Researcher: How does a small helical binder grip a surface that mixes greasy side chains with exposed loop backbone and scattered charges? That is the problem at this site on NusG, a transcription termination/antitermination protein from the Rhizobium/Agrobacterium group.

The target sequence is: MVTLNCRINGGRAPWFALRVWTGREKTVENTLDGMGIQALVPMRKGADLRRRHRLIEGQMMPVIQGYVLVQMFPKAEYLTGLQGVEHAIDVLGGCEKPVRLSNKEVSIFNALAQSGVYDAERVVGLVLHSGERVRIMDGPFCGLSAKVVTPSRKGRGDVVVSIRLMGGEVPVTVPLAMLRKL

The starting binder is: SIYERALDYYFRYFFSLLSEIAKIMEKIEKTKDEEERKRLERRLERKISRAVNAMFYINALNPMIQ

Structure prediction before any mutation:
């Protein structure tokens, strides 16, 4: 069903990721729509906020902050023109060899966003438990396997993991973004 | 920058997972064997979970370059 909307509006040209100022994704999407350019910002529901005896429902936000997906003929001149749009920064991968996204990939992304799998209340993201094995993807311990000691449960993404070095296990605090479940 | 390269990587990874998800969904629609269907549904759940994780990585990295 969601795939039909993309096909109706998008034809067969590939998609690109336009980096924009965070918080301006919908503004740029609307600007591009007014110019007749197919654009998309998949949305998710943010976390509910509880304030003393009151629940404030989470607001809608982009699934991927700071980006607008744009369907466009793959010509560097056209992509360079996108960078001139107010609040636009650049095209992911540069205008000469941009990151290309297929219609199928974009359609599935939007369909999953609409299904709620990215919503804060439905996010089953990287939930790590003590004892789980992970790989460190960046930093001085990149490539090492580690065991989760203190998982991150909410908010920021720091996790304490245990790595094996000469002489024993050493705890290291690693951002969740730098970990991959094994 | 290092952060821009990491964003390029995780963005590509995220969309590669979406491609795999699409293929699994097609197989689930065509499968008549209930045991194979259950296996594919578990695989689909794992791929969706990885896509959500990649989303968190991208959103953690994006502020580093703005």
């Amino acid at each position: 069903m969601v795939t039909l909307n993309c096909r109706i509006n998008g034809g067969r040209a590939p998609w690109f990721a336009l980096r924009v100022w965070t918080g301006r994704e919908k503004t740029v999407e609307n600007t591009l729509d007014g110019m007749g350019i197919q654009a998309l910002v998949p949305m998710r529901k943010g976390a509910d906020l509880r304030r003393r005896h009151r629940l404030i429902e989470g607001q809608m936000m982009p699934v991927i902050q700071g980006y607008v997906l744009v369907q466009m003929f793959p010509k560097a001149e056209y992509l360079t023109g996108l960078q001139g749009v107010e609040h636009a920064i650049d095209v992911l991968g540069g205008c000469e060899k941009p990151v290309r996204l297929s219609n199928k990939e974009v359609s599935i992304f939007n369909a999953l966003a609409q299904s709620g799998v990215y919503d804060a209340e439905r996010v089953v993201g990287l939930v790590l438990h003590s004892g789980e094995r992970v790989r460190i993807m960046d930093g001085p311990f990149c490539g090492l396997s580690a065991k989760v000691v203190t998982p991150s449960r909410k908010g920021r993404g720091d996790v304490v993991v245990s790595i094996r070095l000469m002489g024993g296990e050493v705890p290291v605090t690693v951002p969740l973004a730098m970990l991959r479940k094994l | 920058s290092i952060y821009e390269r990491a964003l390029d990587y995780y963005f590509r990874y995220f969309f590669s997972l979406l491609s795999e998800i699409a293929k699994i969904m097609e197989k689930i629609e065509k499968t008549k064997d209930e045991e194979e269907r259950k296996r594919l549904e578990r695989r689909l759940e794992r791929k969706i979970s990885r896509a959500v994780n990649a989303m968190f990585y991208i959103n953690a990295l994006n502020p580093m370059i703005q």

Modeller: It has to cover the nonpolar surface while giving partners to the polar groups it hides from water. The binder's first helix lies against target Tyr67, Leu92, Leu101 and Phe109, and its second meets target Tyr118 and the loop from Val63 to Gln65. All structures here, and all verdicts on whether binding rises, falls or holds, are computed rather than measured.

Researcher: The first variant of the binder is Leu7Met/Ser19Gly/Asn53Asp/Phe56Glu. Leu7 grazes target Tyr67, Ser19 hydrogen-bonds to target Glu105, and the other two make no lasting contact. How does it fare?

Modeller: It is superior by the score and becomes the current lead. The binder repositions, Met7 rests on target Tyr67 and Leu92, and Glu56 forms a salt bridge with target Arg44. Gly19 gives up the hydrogen bond, and Asp53 stays clear. Methionine's reach and the new charge pair may both help, but their effects cannot be separated.

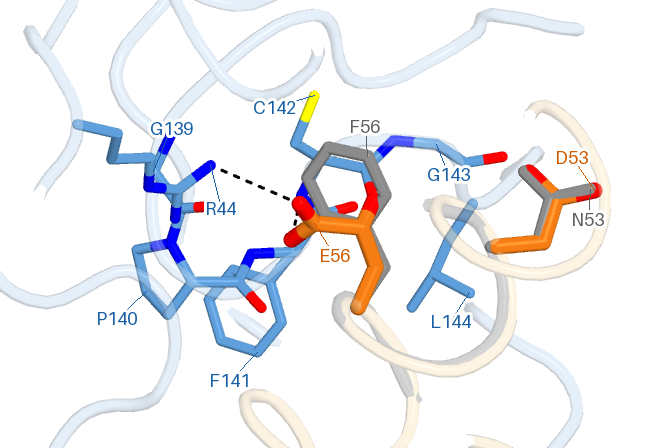
Phe56Glu and Asn53Asp with target Arg44 and Gly139 to Leu144; old side chains are gray, new ones orange and target residues blue. Only one of the repeated predictions is pictured each time, with dashes for its possible hydrogen bonds; only those that persist from model to model count as bonds in the text.

Researcher: What about Met7Ile/Tyr10Asp? Met7 has that hold on target Tyr67 and Leu92, while Tyr10 has no regular partner.

Modeller: This pair is predicted to be damaging. Ile7 only brushes those residues, Asp10 finds no partner, and the binder shifts, losing hydrogen bonds to target Thr22 and Arg19. Isoleucine, shorter and branched near the backbone, probably cannot reach as methionine does.

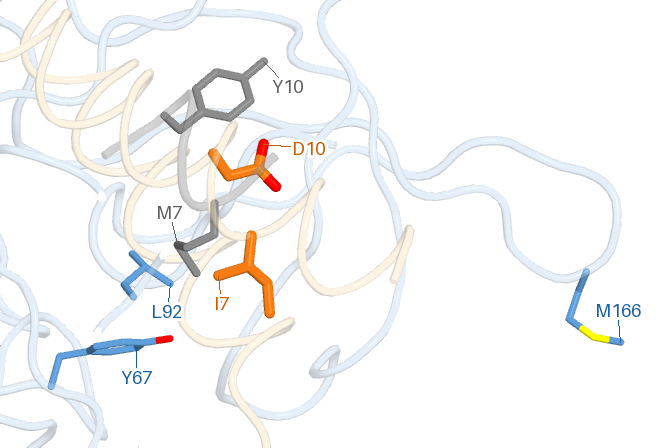
Met7Ile and Tyr10Asp with target Tyr67, Leu92 and Met166.

Researcher: Consider Arg12Trp/Phe15Tyr/Asn59Leu. Arg12 lies on target Val99, Phe15 sits among target Leu101, Glu105, Val106 and Phe109, and Asn59 hydrogen-bonds to the backbone of target Val63 and Gln65.

Modeller: The variant is far inferior by the score. No reliable binding arrangement emerges, so there are no new contacts to interpret. Tryptophan's bulk, a hydroxyl in a largely greasy pocket and the loss of asparagine's amide are all possible causes.

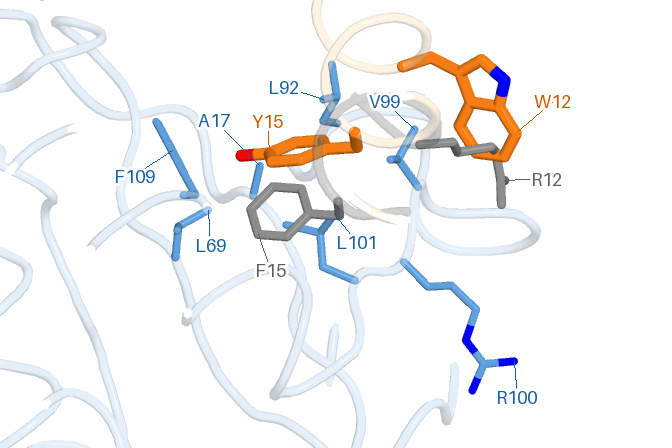
Phe15Tyr and Arg12Trp with target Leu69, Val99, Leu101 and Phe109.

Researcher: And Glu4Ala/Glu26Lys/Asn59Gln/Ile65Phe? Glu4 skims target Arg19, Glu26 pairs with target Lys104, and Asn59 holds the loop backbone. Ile65 leans on target Arg19 and bonds to it through its own backbone.

Modeller: These are predicted to be very damaging together. The binder moves, and Ala4, Lys26 and Phe65 make no sustained contact. Gln59 keeps the bond to target Val63 but not Gln65, which suggests that the amide's reach matters. Lys26 may also be repelled by target Lys104.

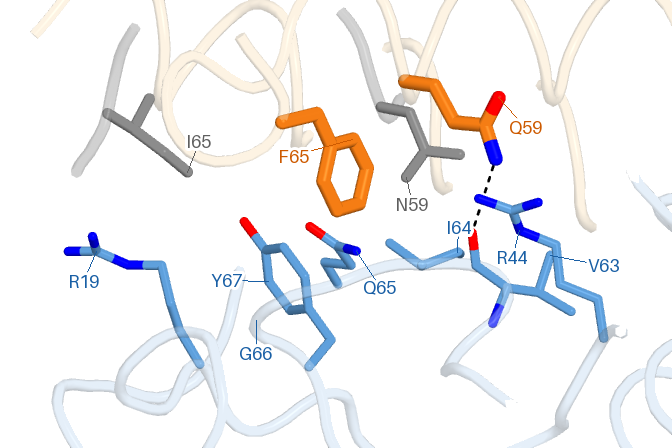
Asn59Gln and Ile65Phe with target Arg19 and Val63 to Tyr67.

Researcher: In Asp8Pro/Glu26Ile, Asp8 starts against target Val99, and Glu26 has its salt bridge to target Lys104. What happens?

Modeller: The changes are predicted to be tolerated, with no clear gain, so the current lead stays. Pro8 touches target Leu92 as well as Val99, Ile26 loses contact, and the binder settles differently. Either the salt bridge contributes little or the new packing offsets its loss.

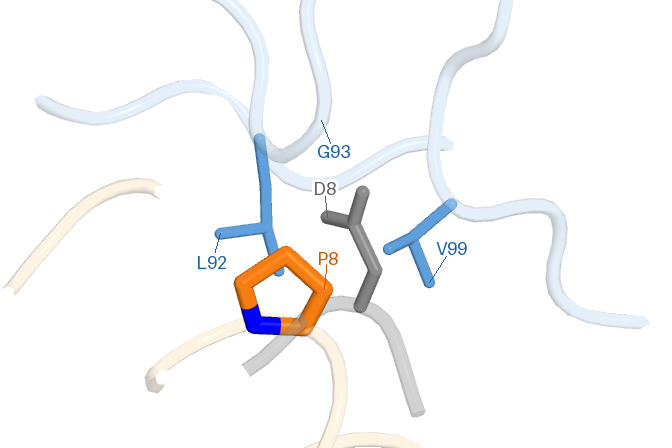
Asp8Pro with target Leu92, Gly93 and Val99.

Researcher: How does Phe14Leu/Ile65Met do? Phe14 contacts target Ile64, Phe109 and Tyr118, and Ile65 engages target Arg19.

Modeller: It is predicted to be advantageous and takes over as the current lead. Yet Leu14 only grazes target Ile64 and Phe109, and Met65 lies on target Arg19 without the backbone hydrogen bond. The contacts do not explain the gain.

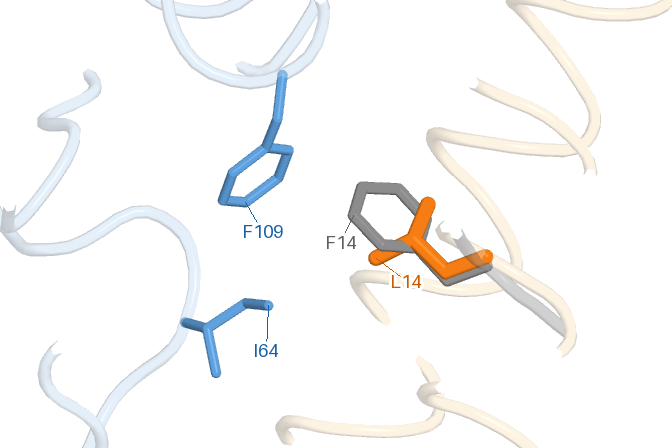
Phe14Leu with target Ile64 and Phe109.

Researcher: Ala51Thr/Ala54Thr replaces two alanines that make no consistent contact with the target. Does that matter?

Modeller: By the score it is about level, and it is not kept. Thr51 packs against target Tyr118 and hydrogen-bonds to it, while Thr54 stays free. The binder shifts, though, and Leu18 and Ala22 leave target Ile108, so gains and losses may cancel.

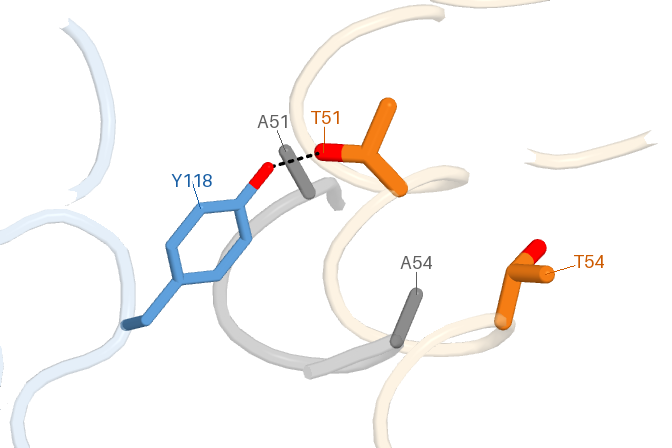
Ala51Thr and Ala54Thr with target Tyr118.

Researcher: What of Asp8Lys/Ser49Asn/Ala51Thr? Asp8 touches target Val99, whereas Ser49 and Ala51 have no settled partners.

Modeller: This variant is superior by the score, and all three changes enter the current lead. Lys8 extends across target Leu92, Gly93 and Val99, plausibly using its long hydrocarbon stem as a nonpolar cover. Thr51 again bonds to target Tyr118, and Asn49 makes no contact. Binder Leu14 and Met55 also settle onto target Phe109 and Ile64, respectively. No single change can take the credit.

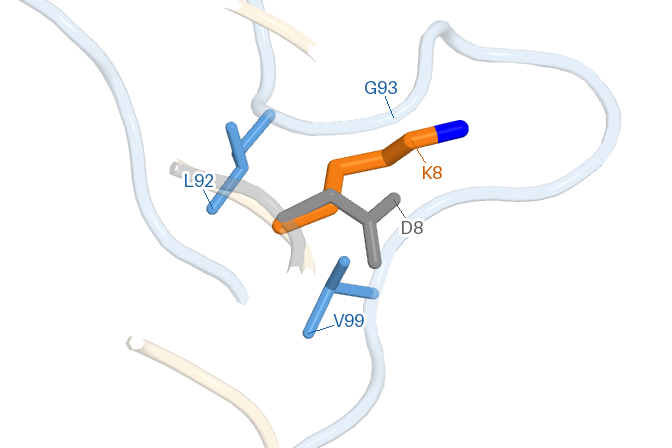
Asp8Lys with target Leu92, Gly93 and Val99.

Researcher: Take Met7Val/Leu14Tyr. Met7 spans target Tyr67 and Leu92, and Leu14 rests on target Phe109.

Modeller: The result is inferior by the score. Tyr14 keeps target Phe109 and adds a hydrogen bond to target Tyr118, but Val7 retains only target Tyr67. Elsewhere, binder Met55 leaves target Ile64 and binder Asn62 loses its bond to target Thr22. The short valine may cover too little, or the ring may displace its neighbours.

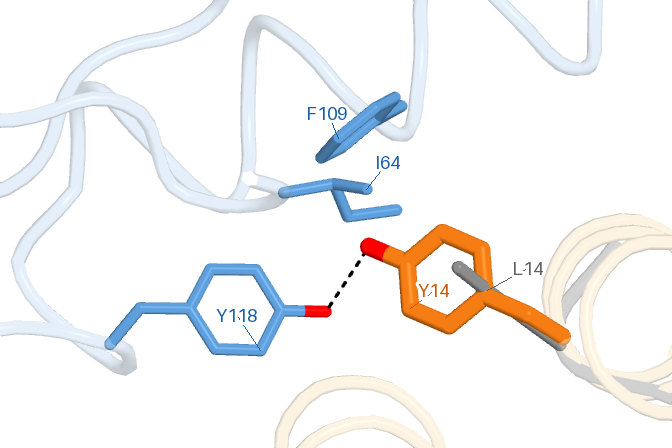
Leu14Tyr with target Ile64, Phe109 and Tyr118.

Researcher: With Lys23Asp/Val52Ile, Lys23 has no steady partner beforehand and Val52 touches target Tyr118. What is the verdict?

Modeller: They are predicted to be tolerated, without displacing the current lead. Asp23 forms a salt bridge with target Lys104, and Ile52 reaches target Val117 as well as Tyr118. These additions may be worth little because they lie at the rim, where water competes for charged groups.

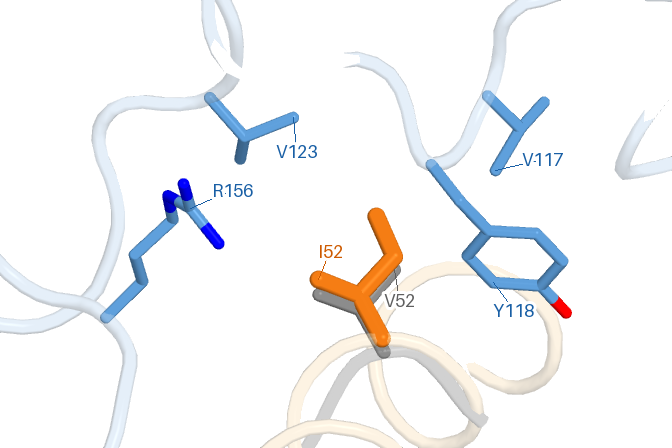
Val52Ile with target Val117, Tyr118, Val123 and Arg156.

Researcher: Met7Ser/Asn59Leu alters the packing on target Tyr67 and Leu92 and the residue bonded to target Val63 and Gln65. How does it compare?

Modeller: It comes out far inferior by the score. Ser7 scarcely reaches its old partners, and Leu59 merely brushes target Val63 and Met137. Leucine is about the size of asparagine but its side chain cannot hydrogen-bond, so the variant probably loses a polar anchor and a nonpolar one together.

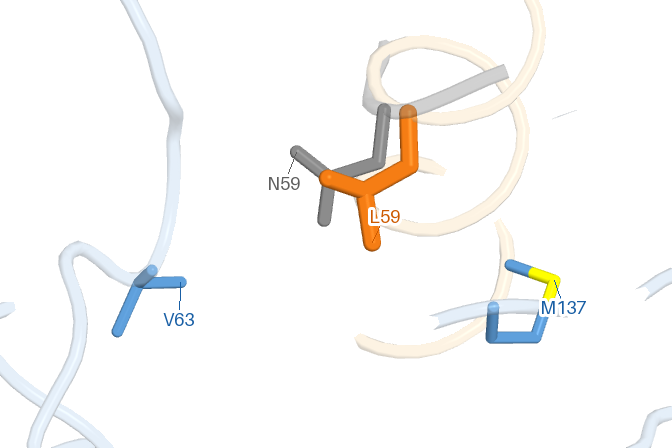
Asn59Leu with target Val63 and Met137.

Researcher: And Leu14Arg/Phe15Gly/Ala22Leu/Thr51Ser? Leu14 lies on target Phe109, Phe15 fills the pocket by target Leu101, Ala22 meets target Lys104 and Ile108, and Thr51 packs and bonds with target Tyr118.

Modeller: The set is predicted to be severely damaging. In a shifted complex, Arg14 finds no partner and Gly15 only skims target Glu105. Leu22 keeps alanine's contacts, and Ser51 keeps the hydrogen bond without the packing. Uncovering target Phe109 and emptying the pocket beside it is the likeliest cause, and glycine may also weaken the helix.

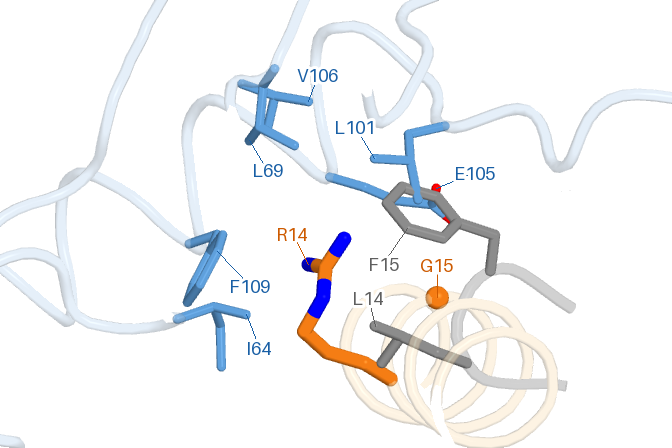
Phe15Gly and Leu14Arg with target Leu101, Glu105, Val106 and Phe109.

Researcher: What does Ile48Val/Asn59Asp do? Ile48 sits against target Leu112 and Val117, and Asn59 has its bonds to the loop backbone.

Modeller: Against the current lead, it is inferior by the score. Val48 hardly touches target Leu112, and Asp59 only grazes target Val63. Aspartate has asparagine's shape but normally cannot donate a hydrogen bond, which could explain the lost backbone pairing. The shorter valine may share the blame.

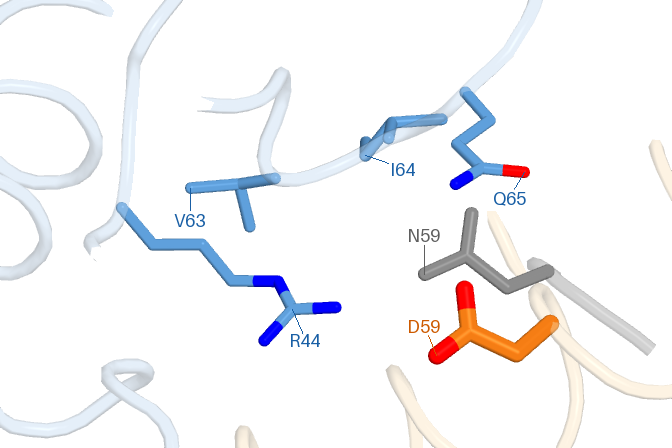
Asn59Asp with target Arg44, Val63, Ile64 and Gln65.

Researcher: In Ala22Gly/Val52Ile, Ala22 begins on target Lys104 and Ile108, and Val52 on target Tyr118. What follows?

Modeller: The score is essentially unchanged, and so is the current lead. Gly22 largely lets go of its partners, while Ile52 adds target Val117. A methyl group lost in one place may be balanced by one gained in another, or neither may matter much.

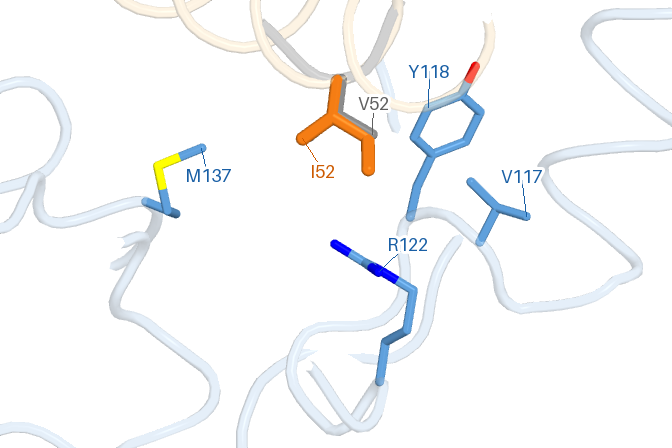
Val52Ile with target Val117, Tyr118, Arg122 and Met137.

Researcher: How about Met25Leu/Val52Ile? Met25 has only a glancing contact with target Ile108, and Val52 is on target Tyr118.

Modeller: This is predicted to be tolerated, but it is not carried forward. Leu25 brushes target Cys6 and Ile108. Ile52 lies against target Tyr118 and Arg156, and that arginine pairs with binder Glu56. Position 52 seems to have room for isoleucine, with no evident benefit in any pairing.

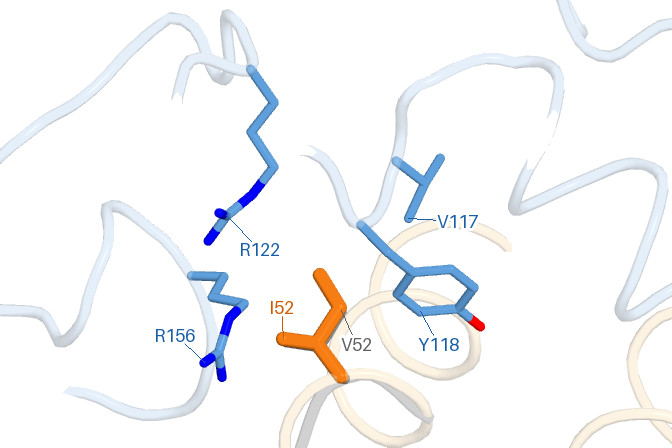
Val52Ile with target Val117, Tyr118, Arg122 and Arg156.

Researcher: Consider Lys8Arg/Phe11His/Leu18Phe/Met25Val. Lys8 covers target Leu92, Gly93 and Val99, and Phe11 sits on target Ala17, Tyr67 and Leu92. Leu18 meets target Glu105, Ile108 and Phe109, and Met25 skims target Ile108.

Modeller: The prediction is that they are highly damaging. Arg8 only brushes target Leu92, His11 loses target Ala17, and Val25 rests on target Ile108. Phe18 contacts target Ile64, Phe109 and Tyr118 as the binder moves, and Met7 loses its packing. The larger ring may push the helix out of place, and polar histidine may suit the greasy patch poorly.

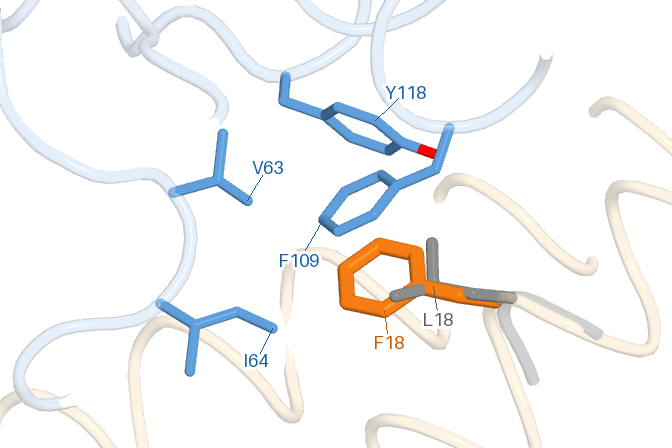
Leu18Phe with target Val63, Ile64, Phe109 and Tyr118.

Researcher: Which design is best overall?

Modeller: The one carrying Leu7Met/Asp8Lys/Phe14Leu/Ser19Gly/Ser49Asn/Ala51Thr/Asn53Asp/Phe56Glu/Ile65Met. It is far superior to the start by the score, and its interface is predicted with confidence, although the Glu56 salt bridge does not persist in it.

Its sequence is: SIYERAMKYYFRYLFSLLGEIAKIMEKIEKTKDEEERKRLERRLERKINRTVDAMEYINALNPMMQ

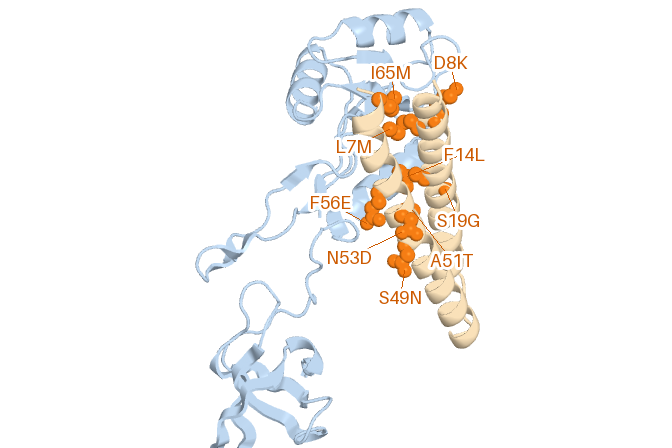
The whole final complex, with the target pale blue, the binder pale orange and side chains that differ from the start as orange spheres.

Researcher: So what does this target want from a binder?

Modeller: The predictions favor a nonpolar face on the first helix. That means flexible Met7 and aromatic Phe11 over target Tyr67 and Leu92, with long Lys8 beside them, and Leu14, Phe15 and Leu18 around target Phe109. On the second helix, they favor Ile48 against target Leu112 and Val117, and Thr51, Val52 and Met55 around target Tyr118. The short, neutral amides of Asn59 and Asn62 bond to the target's loop backbone, and Met65 lies on target Arg19.

Every variant that shortens Met7 or replaces Phe11, Phe15, Leu18 or Asn59 is inferior by the score. Each carries other changes too, so these are cautions rather than isolated effects. Positions 22, 23, 25 and 52 look more forgiving, and extra salt bridges at the rim bring no dependable gain. Above all, the predictions favor keeping cavities and charges out of the greasy centre and leaving the target's loop backbone its hydrogen-bond partners.